User: The target is a DUF960 domain-containing protein from Terrisporobacter: MFDNGNRYISRGINDEIPIDVQIFMWQLIEELKDTIGDADCLQVFTISTVDESENTIRIIHSQEVPEYKKIWIFEASEPCNEEKIFVIDDGSHSTMLLAEEY

The starting binder is a nanobody: QVQLVESGGGLVQAGGSLRLSCTASGRIGLLKSMAWFRQAPGKERDRVSAIRFSDDRTWYHDSVKGRFTISRDNAKNTVYLQMNSLKPEDTAVYYCAAGAAARIYSEEYASYWGQGTQVTVSS

Backbone model:
Amino acid sequence: MFDNGNRYISRGINDEIPIDVQIFMWQLIEELKDTIGDADCLQVFTISTVDESENTIRIIHSQEVPEYKKIWIFEASEPCNEEKIFVIDDGSHSTMLLAEEY
Amino acid sequence: QVQLVESGGGLVQAGGSLRLSCTASGRIGLLKSMAWFRQAPGKERDRVSAIRFSDDRTWYHDSVKGRFTISRDNAKNTVYLQMNSLKPEDTAVYYCAAGAAARIYSEEYASYWGQGTQVTVSS
């Protein structure tokens, strides 16, 4: 899963999520693979605000099987709204999208 | 994954100096900052110093200002803590920490930890 096939983002991601936050989330999937070996086809990210004045966000990265959950504190390059995000690998490519777009 | 390895701890007399090192390896591109924490026996672990990678800006706990200096060698992926004018109250296990925020304010900001290195300051 997530083996360097083509990677896509939805319009919602393109419009709402800063590029450095997008890149970081892709990197977190690679960190998960390094830690537990296998990525689930569905990766879940929940973004909440830590400090608006410093563009600091909390990103909770999780998957169901095998169970994984890790909390990251990240300073974004521009303001980032609170969102729930899915990254889905269908076997041929991967897509990052807002949970509301699913 | 990221691994952090501390070195340079030891026993020193009051007024002496030590230099701690912390070398990061693995997926270090995730990191934007590093910090030193310390934990004395029976106490909570407290941040001693922090450094931001983008501009090498530093922060210090008031109890160590003027005595301790944090620095970074980007080429070696290593952060140092120069500890001068050491006091018995500096005795603790010193931990290296790293994270993806520009500044590590407290333990929750750290995504990775070293195993710690003992510093003992005798009177």

How does it sit on the target?

Model: The structures and binding outcomes here are all computed predictions, not measurements. Numbering runs sequentially along each chain, with no antibody scheme.

CDR1 lies against a helical face, where binder R27 forms salt bridges with target E31 and D34, and binder L30 rests on target F24, Q27, E31 and W72. CDR3 follows the target strand from K70 to E75, with binder A100 against target F24 and binder Y109 against target I73.

User: Is the A101T mutant an improvement over the starting design?

Model: No, it's predicted to be a large step backward. In CDR3, binder A101 touches target I73 and shares a backbone hydrogen bond with it. With threonine, the binder has no reliable placement. A branched side chain may fit poorly in this version of the loop, but there are no new contacts to confirm that. The start remains the working design.

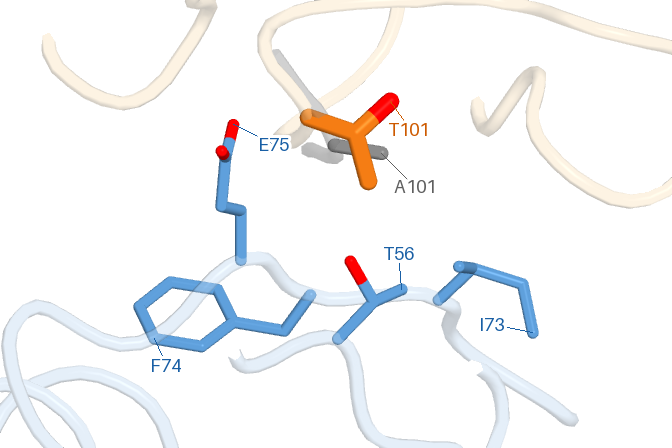
A101T is shown by target T56, I73, F74 and E75, with the old side chain gray, the new one orange and target residues blue. The close-ups each come from a single predicted structure, whose polar contacts are dashed; some don't hold up in repeat predictions, and the text doesn't count them.

User: Explain what Y112K does to binding.

Model: It severely impairs predicted binding. Binder Y112, in CDR3, hydrogen-bonds to target E31 and lies against target W72. The mutant's position on the target is uncertain, so I can only infer that lysine is a poor substitute for the flat ring. Y112 stays.

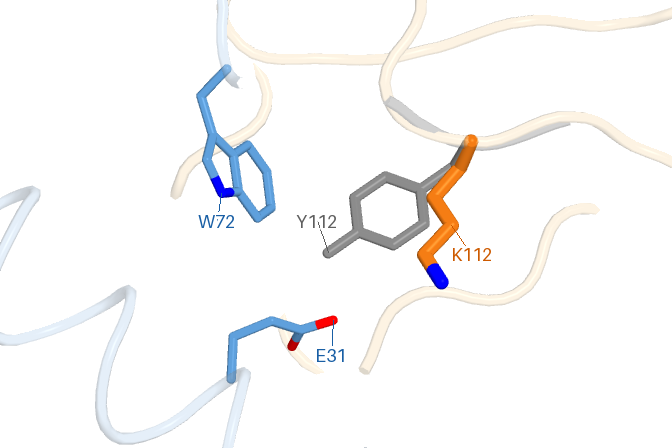
Y112K is overlaid on the working design's pose, beside target E31 and W72.

User: L30I: good idea or bad idea for binding?

Model: Bad idea; predicted binding drops. Isoleucine keeps leucine's contacts with target Q27 and W72 but loses F24 and E31, and binder A102 loses its backbone hydrogen bond to target E75. Branching closer to the backbone probably covers this patch less well, so L30 stays.

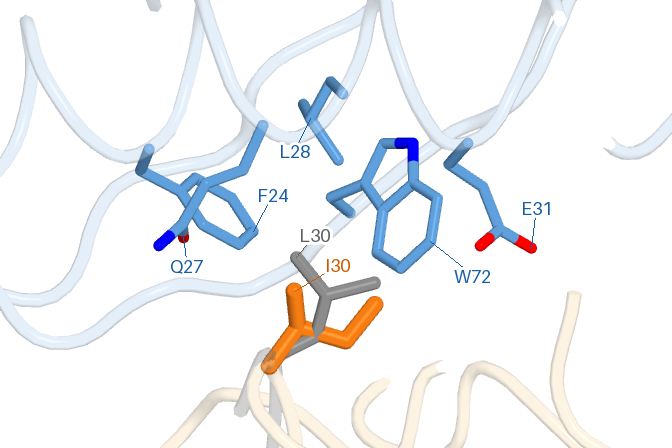
L30I is shown with target F24, Q27, L28, E31 and W72.

User: Does Y105K improve on the working design?

Model: Yes, it's a predicted improvement. Tyrosine at this CDR3 position touches and hydrogen-bonds to E54 in a target loop, whereas lysine forms a salt bridge with it. A positive charge plausibly suits this acidic spot, and K105 joins the working design.

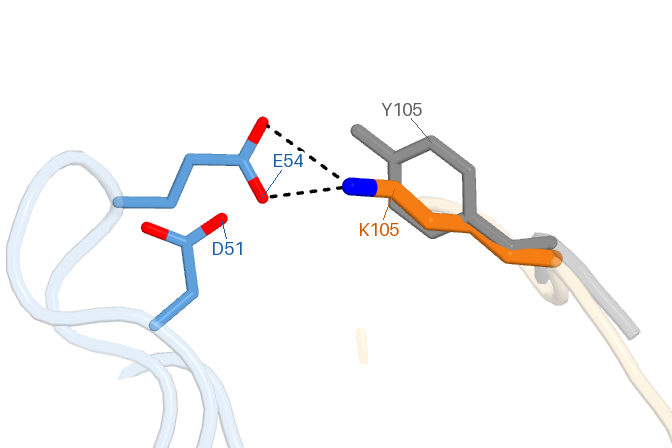
Y105K is shown with target D51 and E54.

User: What does A100Y do to binding?

Model: It enhances modelled binding. In the working design, alanine touches target F24 and W72. Tyrosine keeps both and adds target F74, a hydrogen bond to Q27 and a backbone pairing with E75, while contacts shift at binder Q1, V2 and R27. The ring seems to fill an aromatic patch while offering a polar tip. Y100 is carried forward.

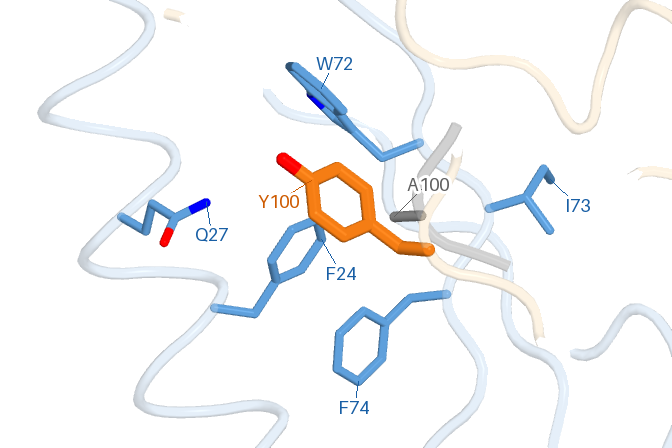
A100Y is shown with target F24, Q27, W72, I73 and F74.

User: A101T with A102S: good idea or bad idea?

Model: Good idea, predicted affinity rises. Binder A101 now only grazes target I73 and E75, whereas threonine sits against I73, F74 and E75. Binder S102 keeps alanine's backbone hydrogen bond to target E75 and adds one through its hydroxyl.

Both mutations enter the working design, and neither can take sole credit. A101T fares very poorly in the starting design, so its effect apparently depends on its neighbors.

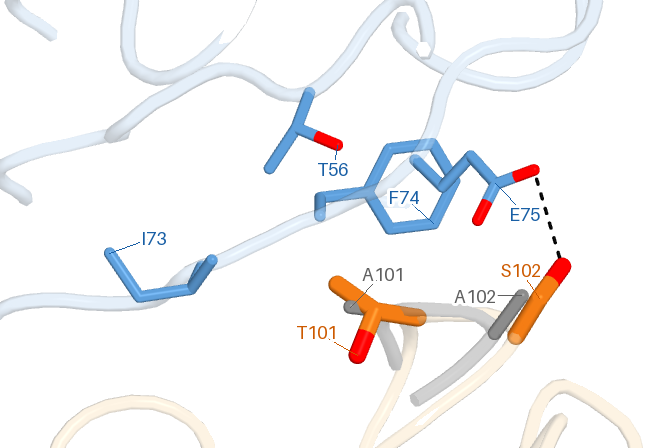
A101T and A102S are shown with target T56, I73, F74 and E75.

User: Is the R27H mutant an improvement?

Model: No, it's a predicted step backward. In the working design, binder R27 forms salt bridges with target E30 and D34. Histidine merely brushes target Q27 and D34, probably because it is shorter and mostly uncharged. R27 stays.

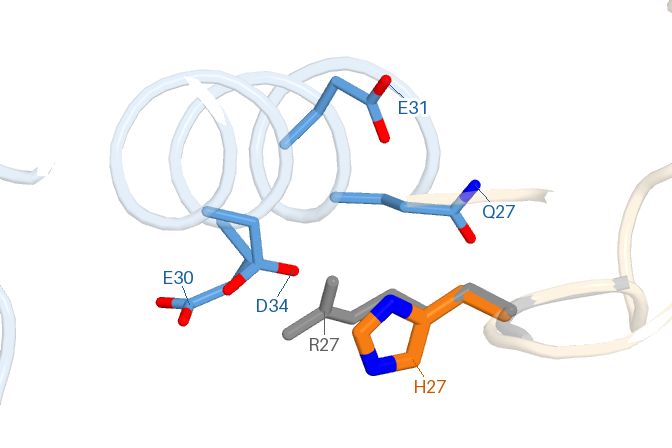
Binder R27H is shown with target Q27, E30, E31 and D34.

User: Explain what Y100Q and Y109E do together.

Model: They greatly impair predicted binding, and neither is kept. Binder Q100 retains target F24, F74 and the backbone pairing with E75, but loses W72 and the hydrogen bond to Q27. Binder E109 touches target I73 as tyrosine does, though it brings a charge to a nonpolar side chain. Either mutation or both could be responsible.

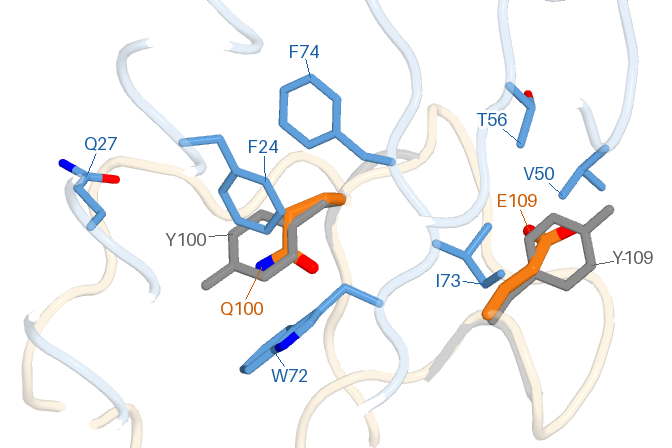
Y100Q and Y109E are shown with target F24, Q27, V50, T56, W72, I73 and F74.

User: Y109I: good or bad for binding?

Model: Bad; computed binding drops. Isoleucine still meets target I73, but binder T101 loses contact with target F74, and binder K105 loses a salt bridge that it makes with target D51 in the working design. Tyrosine may help position the surrounding loop, and it stays.

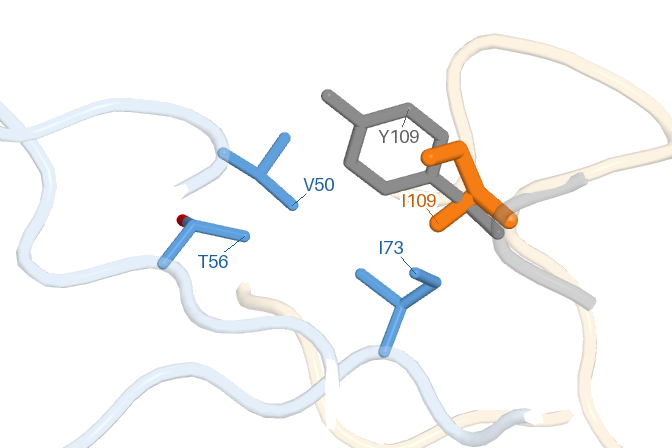
Y109I is shown with target V50, T56 and I73.

User: Is F53L with T101A an improvement?

Model: No, it's predicted to be on par, so the working design is unchanged. Binder position 53, in CDR2, makes no lasting target contact with either side chain. Alanine at 101 gives up threonine's packing against target I73, F74 and E75 for a light touch on I73 and E75. This suggests T101 is dispensable alongside Y100 and S102, although F53L could mask a difference.

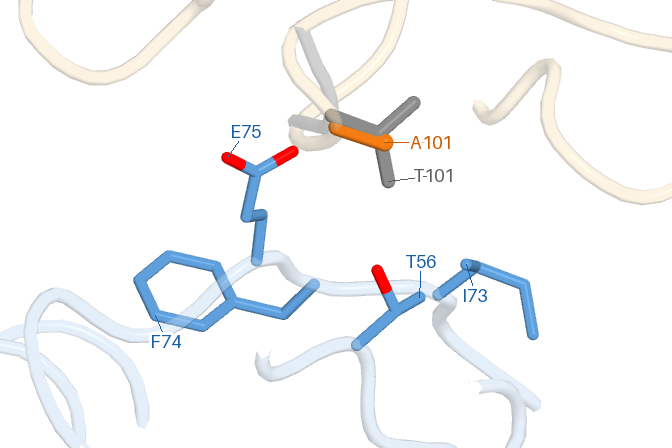
T101A is shown with target T56, I73, F74 and E75.

User: How does Y100A affect binding?

Model: It sharply weakens predicted binding. Alanine still contacts target F24, W72 and F74 and pairs with the E75 backbone, but the hydrogen bond to Q27 disappears. Contacts with the target helix also rearrange, with binder Y112 no longer resting on target E31. A methyl group presumably touches the aromatic patch without filling it, and Y100 stays.

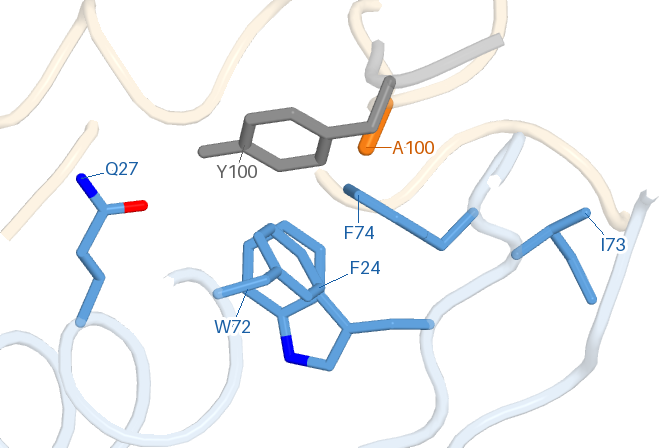
Y100A is shown with target F24, Q27, W72, I73 and F74.

User: Y100H: good idea or bad idea?

Model: Bad idea; expected affinity falls. Histidine keeps target F24, F74 and the E75 backbone pairing but misses W72 and Q27, and binder Y112 loses its hold on target E31. The smaller ring appears to replace tyrosine only in part, so it isn't adopted.

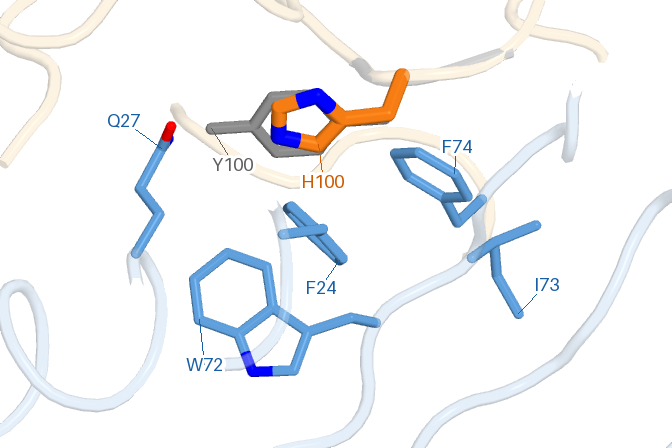
Y100H is shown with target F24, Q27, W72, I73 and F74.

User: Does R27K with Y100K improve on the working design?

Model: No, it's a large predicted step backward, and both are set aside. The mutations replace the arginine that pairs with target E30 and D34 and the tyrosine that covers target F24, W72 and F74. No dependable bound arrangement emerges, so contacts can't apportion the loss.

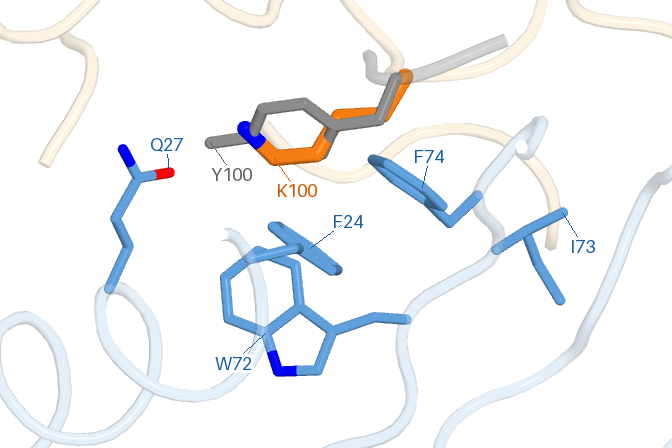
Y100K is shown with target F24, Q27, W72, I73 and F74.

User: Explain what Y100L does to binding.

Model: It strongly impairs modelled binding. Leucine holds target F24, F74 and the E75 backbone, but not W72 or Q27. Elsewhere, binder E108 gains a salt bridge with target R58, while binder R27 loses its bridge to target E30. Hydrophobicity alone seems insufficient here, and Y100 stays.

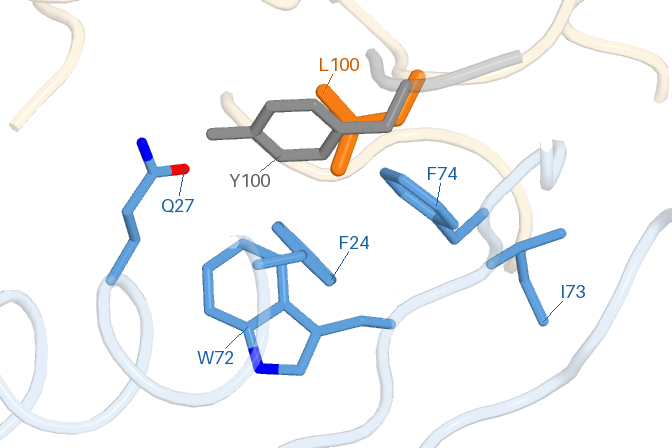
Y100L is shown with target F24, Q27, W72, I73 and F74.

User: Is Y112R a good or a bad idea?

Model: A bad one; predicted binding drops. Arginine keeps the contact with target W72 and replaces tyrosine's hydrogen bond to target E31 with a salt bridge. It also brings positive charge near target K70, and binder L30 loses contact with target Q27. Those costs may outweigh the new bridge, and Y112 stays.

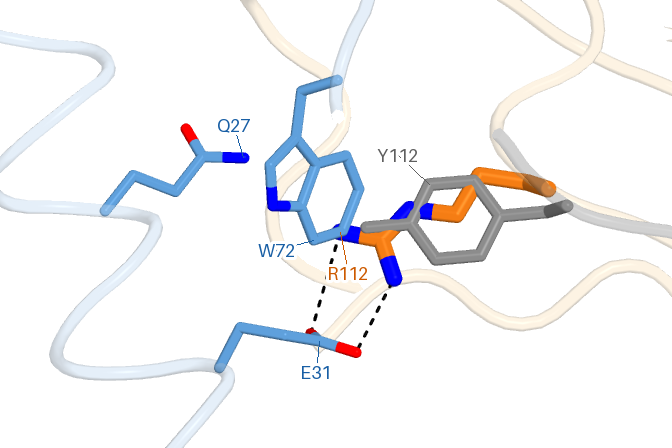
Y112R is shown with target Q27, E31 and W72.

User: Is S102T with E108L an improvement?

Model: No, it's a computed step backward, and neither is kept. Binder T102 preserves serine's hydrogen bonds to target E75 and adds some packing there. Binder position 108 only skims target I73, whether glutamate or leucine. These contacts don't explain the decline.

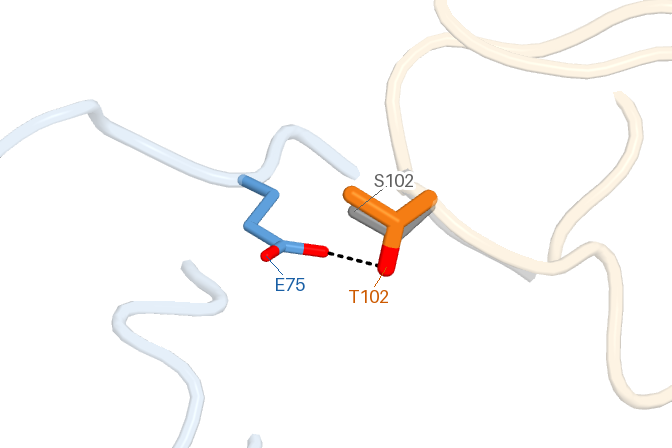
S102T is shown with target E75.

User: What does Y100D do to binding?

Model: It greatly impairs predicted binding and isn't kept. Aspartate retains target F24, F74 and the E75 backbone pairing but loses W72 and Q27. Binder Y112 also lets go of target E31, though binder E108 gains a salt bridge with target R58. A short, charged side chain is probably costly to bury among aromatic rings.

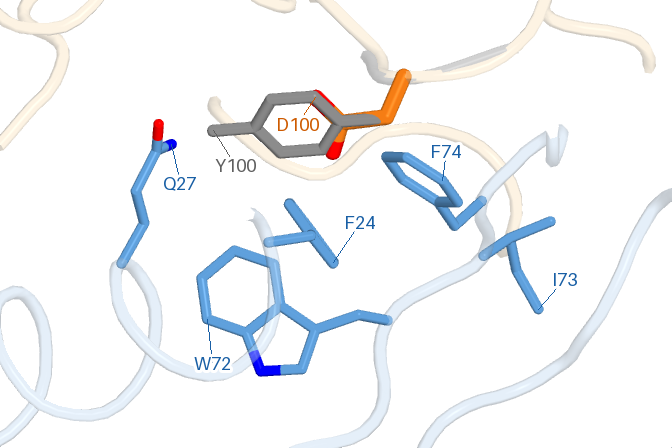
Y100D is shown with target F24, Q27, W72, I73 and F74.

User: I28T with T58A: good idea or bad idea?

Model: Neither, really. Predicted binding holds steady. Binder positions 28 in CDR1 and 58 in CDR2 make no persistent target contact before or after, which likely explains it. Binder Q1 gains packing against target E31, and binder R27 against target Q27, without evident benefit. The working design is unchanged.

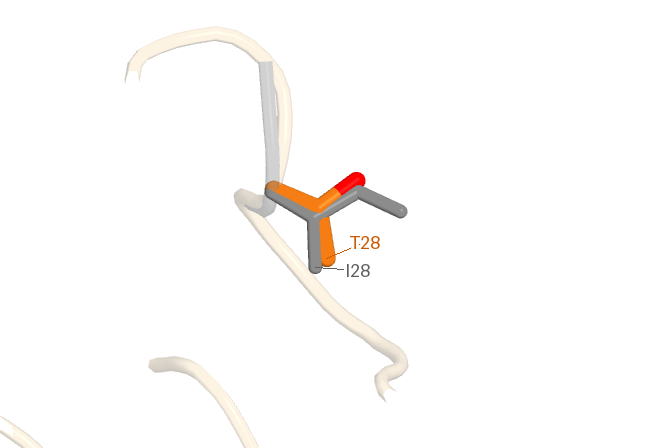
I28T is shown with no target residue close enough to draw.

User: Is the Y100E mutant an improvement?

Model: No, it's predicted to be a big step backward, and Y100 stays. Tyrosine covers target F24, W72 and F74 and bonds to Q27, whereas the glutamate mutant can't be placed with confidence. A mismatch between its charge and the aromatic patch is plausible, but there are no contacts to check.

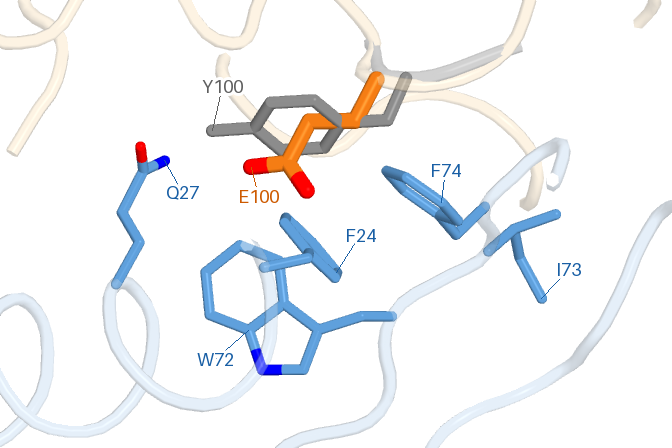
Y100E is overlaid on the working design's pose, beside target F24, Q27, W72, I73 and F74.

User: Which design comes out best overall?

Model: The one carrying A100Y, A101T, A102S and Y105K: QVQLVESGGGLVQAGGSLRLSCTASGRIGLLKSMAWFRQAPGKERDRVSAIRFSDDRTWYHDSVKGRFTISRDNAKNTVYLQMNSLKPEDTAVYYCAAGYTSRIKSEEYASYWGQGTQVTVSS

It is predicted to bind far better than the start, and its interface is modelled with confidence.

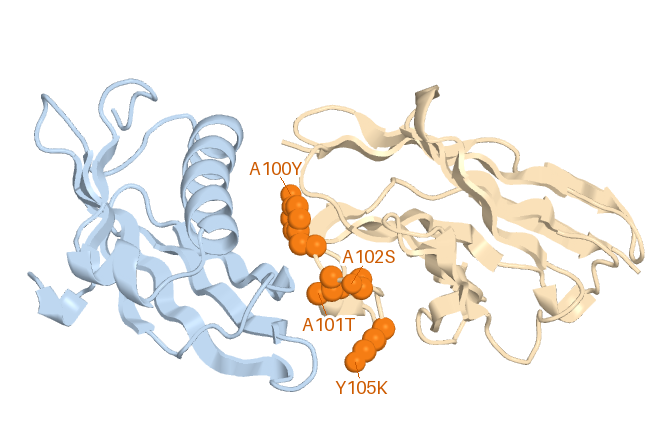
The whole final complex is shown with the target pale blue, the binder pale orange and side chains that differ from the start as orange spheres.

User: What does this target want from a binder?

Model: The predictions most clearly favor tyrosine at binder position 100, where it covers target F24, W72 and F74 and hydrogen-bonds to Q27. Histidine loses ground there, and alanine, leucine and the acidic residues lose much more. Beside it, binder T101 and S102 are favored as a pair along target I73 to E75, though threonine may be optional.

They also favor long, positive side chains at the acidic patches, with binder R27 facing target E30 and D34, and binder K105 facing target D51 and E54. For packing, they prefer binder L30 against target F24 and Q27, binder Y109 against target I73, and binder Y112 against target E31 and W72.

On the binder, they argue against histidine at 27, isoleucine at 30 or 109, and a positive charge at 112, near target K70.